Design review of a nanobody against a cytochrome c-type biogenesis protein

The target was the cytochrome c-type biogenesis protein H Ig-like domain-containing protein from Ectothiorhodospiraceae.

Target sequence: MYRLLSALMFTALLAACGGNTASDTGVSGTVSIDPQLTERVSADDTVFIFARLPEGPPMPLAILRLQVSDLPYEFQLDDSQAMTDMTLSSADRVVVVARVSRTGQAMPSPGDLEGQSGTVSTGSQGLEIVIDRVIR

Starting nanobody, numbered sequentially along the chain: EVQLVESGGGLVQPGGSLTLSCAASGFTFSDANMAWYRQAPGKKRELVAGIWKIGVTFYMDSVKGRFTISRDNAKNSVYLQMNSLRAEDTAVYYCAAVLYVGGRRLKYWGQGTLVTVSS

Computed backbone of the complex, before any changes:
Amino acid sequence: MYRLLSALMFTALLAACGGNTASDTGVSGTVSIDPQLTERVSADDTVFIFARLPEGPPMPLAILRLQVSDLPYEFQLDDSQAMTDMTLSSADRVVVVARVSRTGQAMPSPGDLEGQSGTVSTGSQGLEIVIDRVIR
Amino acid sequence: EVQLVESGGGLVQPGGSLTLSCAASGFTFSDANMAWYRQAPGKKRELVAGIWKIGVTFYMDSVKGRFTISRDNAKNSVYLQMNSLRAEDTAVYYCAAVLYVGGRRLKYWGQGTLVTVSS
């Protein structure tokens, strides 16, 4: 009984994963927080997940706002979150950043928590981003 | 029909302050990301500050700490508080709106309001 249900769930997960392969225009993955940092945050603290250019002004190309209680969170960033002509689809390479913000601002402040993907190609899927450092 | 109408520009001494306003109509304001741009004579139009529909703000380094962008969705308005003005802030300031409707990006511009910082 349990093994048949597990096989059915596994098949459903594979179908869902297959349905997520499509676009060169966005980035997706999962954000979590390092357990050693959970005592530094409250459930309703703001979390931003955003893409920026690897170099230049740190303007978000796309941004999501959520709360610590939503973590771990499966995210999708695309051009629907752009505010200017500088969009995810206009960039070849980006850095995805997840930040617990003390100010509610996307700009970093001392004491914020952060994790990032490093530089990745636009269209990357399955990114795993762990909020694992304190901004000094 | 979409309209963005800037006001509040004028002549001001260095170190002074101005508040720019942008009144919007003809679209669902709360769905729009809003920004202020400026264009000095002989230069290209540049981003100054932005505010996403989710309330997140962004500032270019040249104005950070001196300018504050805000929005009031009930009044369909976005504002730019400009403090500690300098001669290099002299420009025509433009309000801009970006929104996505049916997967299309729609961009709108105001007509601009002149700010002159001169001693």

All structures and binding effects described here were predicted by computation, and none was measured experimentally.

1. R105N, in the binder's CDR3, left predicted affinity about the same. R105 had formed a salt bridge with target D85, whereas the shorter, neutral asparagine hydrogen-bonded to the backbone of target D79. One polar contact apparently made up for the other, and the starting design remained the current lead.

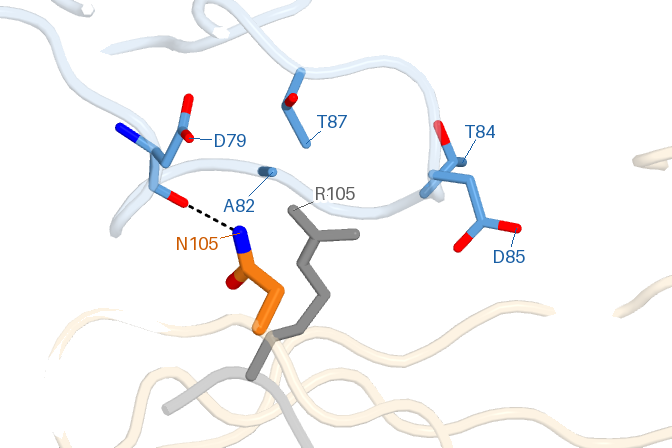
R105N is shown with target D79, T84 and D85, with the old side chain in gray, the new one in orange and target residues in blue. Throughout, dashed lines are the polar contacts of just the one model drawn; the text follows the consensus of the predictions, so the two can differ.

2. N33S, in CDR1, was favored by the calculation and was carried forward. Serine gave up the asparagine's hydrogen bond to the backbone of target A82 but still rested against target M83, while binder I54 gained contact with target I63. The smaller side chain may have let the neighboring CDR2 settle closer.

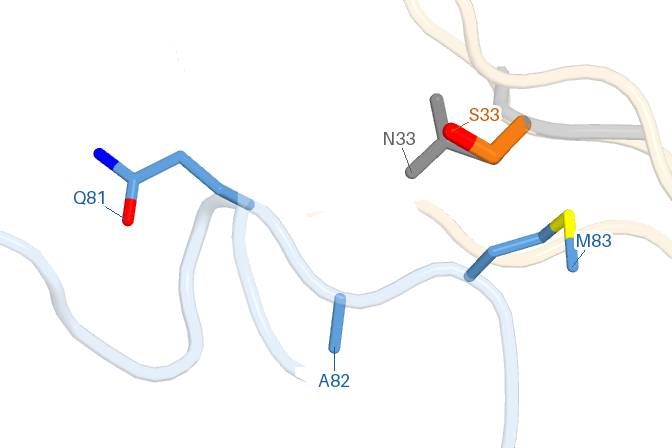
N33S is shown beside target Q81, A82 and M83.

3. With W52Y, in CDR2, predicted affinity was higher, and the mutation joined the current lead. Tryptophan had packed against target P60, I63 and M83 and hydrogen-bonded to the Q81 backbone. Tyrosine kept that packing, added target A82 and bonded to the P60 backbone instead. Binder S33 and K53 also gained hydrogen bonds to the backbones of target A82 and S80, respectively, suggesting that the slimmer ring allowed a closer fit along this loop.

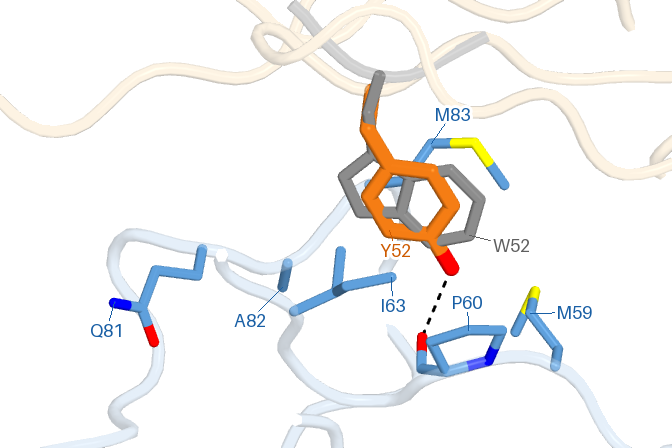
W52Y is shown among target P60, I63, Q81, A82 and M83.

4. V56W, in CDR2, had a strongly negative predicted effect. Valine had lain against the hydrophobic strand residues F48 and I63 of the target, but with tryptophan the binder could not be placed reliably. The indole was probably too bulky for the space, and V56 stayed.

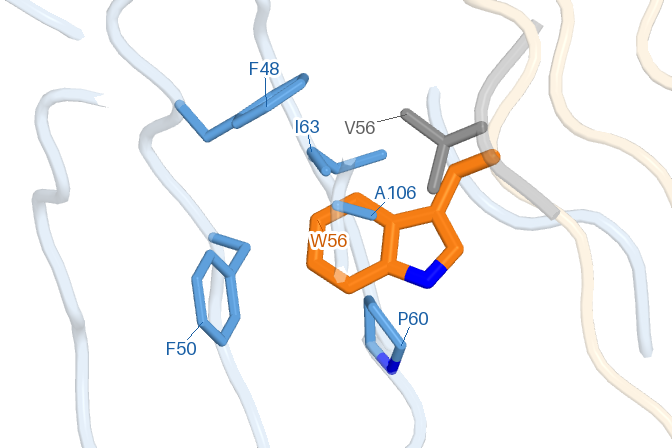
V56W is shown near target F48, I63 and A106.

5. F58S, also in CDR2, was strongly disfavored by the calculation. In the current lead, phenylalanine covered target P58, M59 and M83; the serine variant gave no dependable binding geometry. A small polar group presumably could not replace a ring on this nonpolar surface.

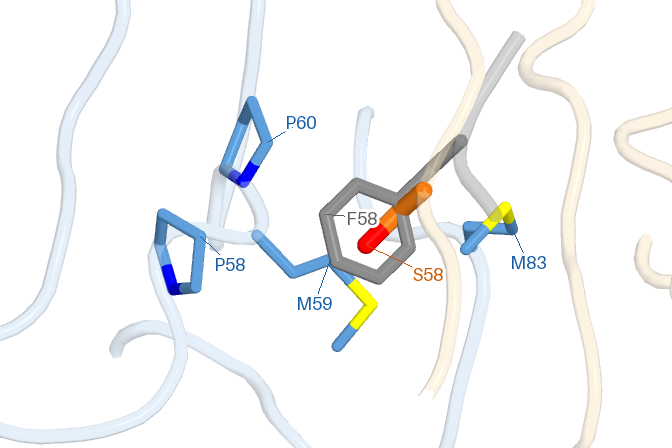
F58S is shown with target P58, M59, P60 and M83.

6. After K53E, in CDR2, predicted affinity was much lower. Lysine had hydrogen-bonded to the backbone of target S80, and the mutant complex was too uncertain to interpret. A glutamate side chain cannot donate such a bond, and it may also have been repelled by a target loop carrying D79 and D85.

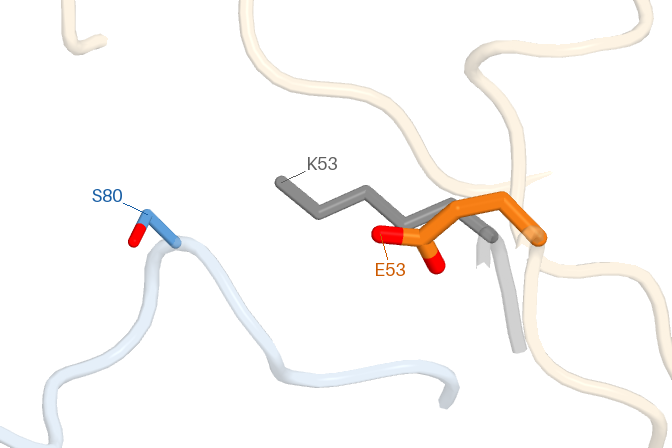
K53E is shown next to target S80.

7. The predicted effect of S33P+K53R, spanning CDR1 and CDR2, was strongly negative. Proline still touched target M83 but lost the hydrogen bond to A82, while arginine lost the bond to target S80 and found no lasting partner. Binder Y52 also lost contact with target A82, although binder R105 gained a bond to the target T84 backbone. The lost backbone bonds were a plausible cause, but neither mutation could be blamed separately.

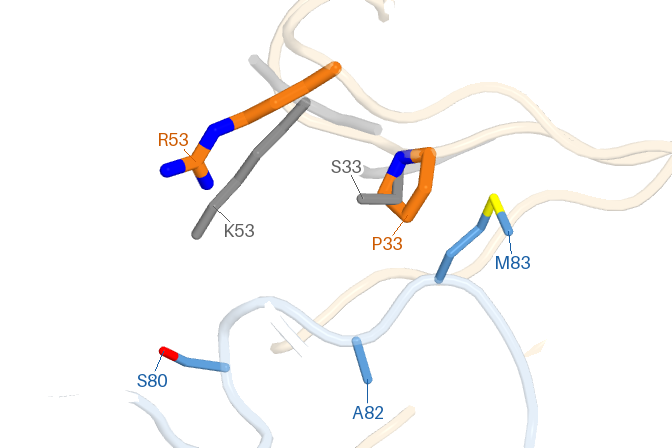
S33P+K53R is shown with target S80, A82 and M83.

8. F58N gave lower predicted affinity than the current lead. Where the ring had reached target P58, M59 and M83, asparagine met only M59. Its short amide seemed a poor match for proline and methionine side chains.

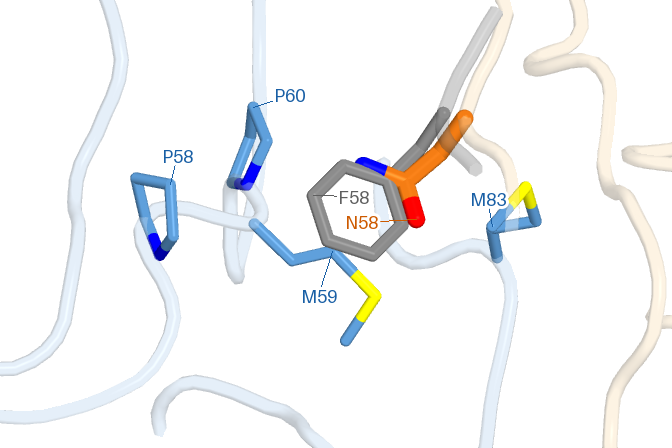
F58N is shown beside target P58, M59, P60 and M83.

9. F58I was disfavored by the calculation. Isoleucine held on to target M59 and M83 but not P58, and binder S33 and Y52 both lost their contacts with target A82. Hydrophobicity alone appeared insufficient, perhaps because a branched chain lacks the reach and flat face of a ring.

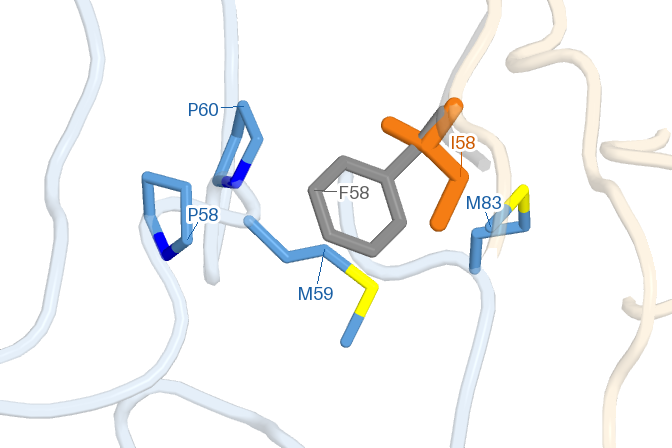
F58I is shown near target P58, M59, P60 and M83.

10. F58Y had a positive predicted effect and became part of the current lead. Tyrosine preserved the packing against target P58 and M59, consistent with an aromatic ring suiting this loop, although contact with target M83 dropped out in this round. No new hydrogen bond appeared, so the contacts did not explain its advantage over phenylalanine.

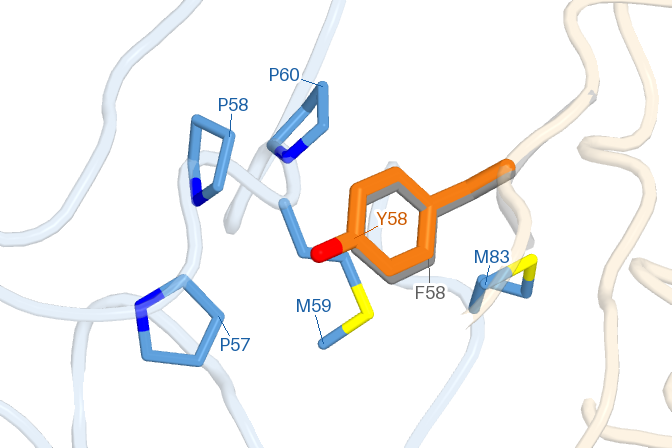
F58Y is shown with target P57, P58, M59, P60 and M83.

11. For S33F+Y100H, in CDR1 and CDR3, predicted affinity was far lower, and no trustworthy arrangement of the complex emerged. Binder S33 had engaged target A82 and M83, while binder Y100 had lain against target D79 and S80 and bonded to the D79 backbone. Crowding by phenylalanine or the shorter reach of histidine could have been responsible; the round did not separate them.

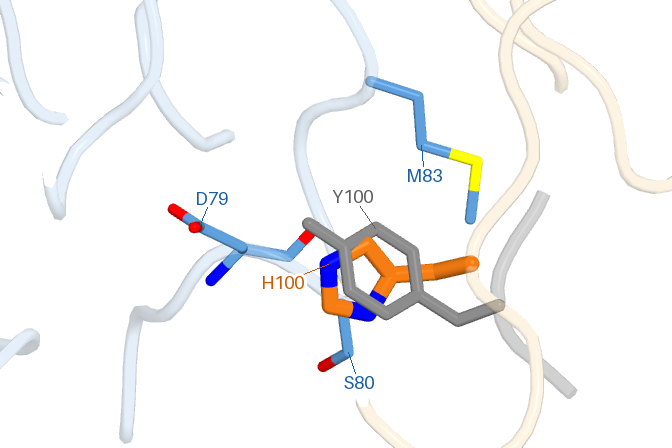
The Y100H mutation is shown with target D79, S80 and M83.

12. D31S, in CDR1, was essentially neutral in the calculation and was not kept. Neither residue made a persistent contact with the target, which probably explained why removing the charge mattered so little.

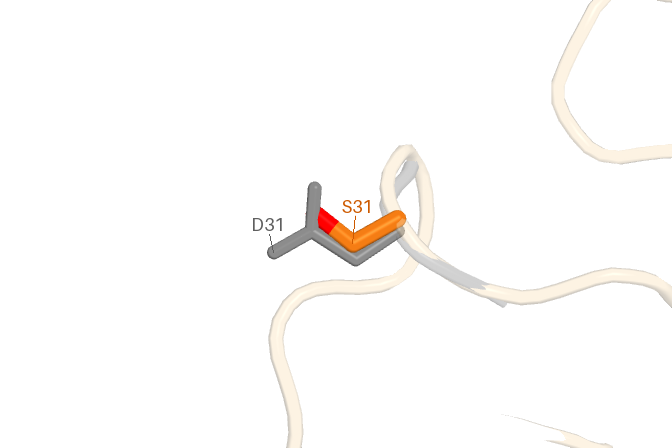
D31S is shown with no target residue close enough to be drawn.

13. Y52M was heavily disfavored by the calculation. Methionine touched target P60, M83 and T84, but lacked tyrosine's bond to the P60 backbone and its packing against I63 and A82. The binder shifted: its S33 and K53 lost their bonds to target A82 and S80 and, along with binder I54, made new contacts with target M83. The rigid ring and its hydrogen bond had probably helped hold the binder in register.

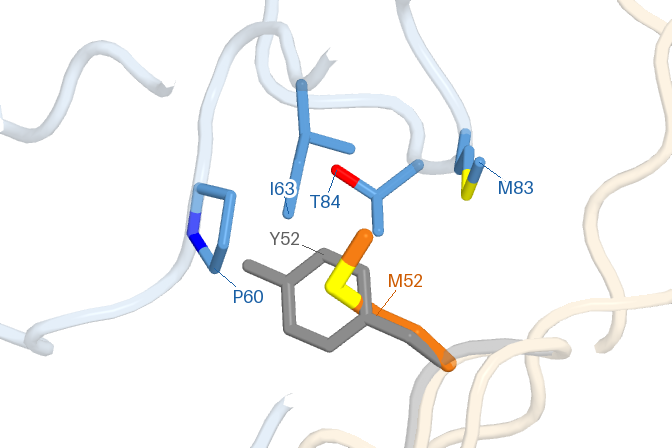
Y52M is shown with target P60, I63, M83 and T84, with the old binder laid onto the new pose.

14. With Y58R, the predicted effect was large and negative. Arginine lay along target M59 and P60 instead of P58 and M59, and binder I54 picked up contact with target F48. Like asparagine and isoleucine at this position, arginine missed target P58, supporting the inference that a ring against that proline mattered.

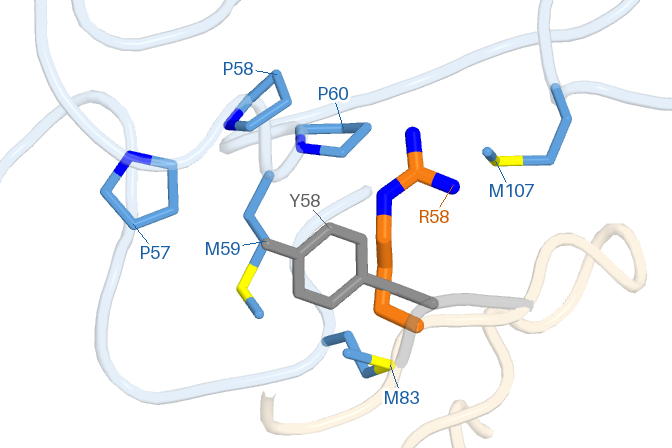
Y58R is shown among target P58, M59, P60 and M107.

15. T57P+R105N, in CDR2 and CDR3, gave higher predicted affinity, and both mutations were kept. Binder position 57 had no stable target contact before or after. N105 again traded the salt bridge with target D85 for a bond to the D79 backbone, while binder Y100 lost its own bond to that backbone. Proline may have stiffened CDR2 in a useful shape, but it was never tried alone, and R105N had been neutral in a different background, so the credit belonged to the pair.

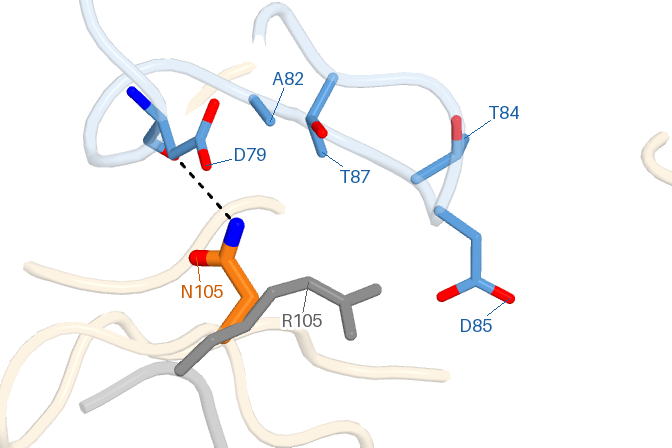
The R105N mutation is shown with target D79, T84 and D85.

The best design overall carried N33S+W52Y+T57P+F58Y+R105N. Its predicted affinity was far higher than that of the starting nanobody, and its interface was modelled with confidence.

Final sequence: EVQLVESGGGLVQPGGSLTLSCAASGFTFSDASMAWYRQAPGKKRELVAGIYKIGVPYYMDSVKGRFTISRDNAKNSVYLQMNSLRAEDTAVYYCAAVLYVGGRNLKYWGQGTLVTVSS

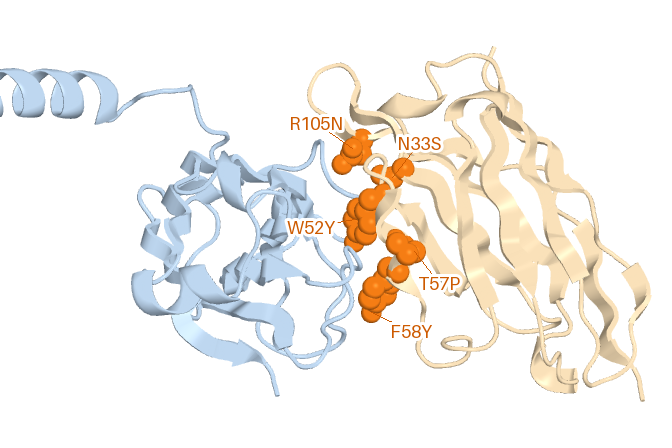
The whole final complex is shown with the target in pale blue, the binder in pale orange and side chains that differ from the start as orange spheres.

Against this target, the predictions favored a CDR2 that covered the nonpolar surface formed by target P58, M59, P60, I63 and M83 with aromatic rings. Tyrosine was the best residue tried at binder position 52, where it combined packing with a backbone hydrogen bond, and at position 58, where it reached target P58, M59, P60 and M83 in the final model. Between them, compact hydrophobic residues completed the patch: binder V56 met target F48, I63 and A106, while binder I54 met target I63 and L64 and bonded to R65 through its own backbone.

Along the target loop from D79 to D85, the favored design relied on hydrogen bonds to the backbone, made by a small polar residue at binder position 33, lysine at 53 and asparagine at 105. Binder V98 and Y100 packed against this loop, and binder K107 kept a salt bridge with target D85, though none of these was tested alone. The salt bridge from binder position 105 appeared replaceable.

The predictions argued against tryptophan-sized bulk at binder position 56, a negative charge at 53 and loss of the ring at 52 or 58. Proline or phenylalanine at 33, arginine at 53 and histidine at 100 also warranted caution, although they were disfavored only within paired mutations.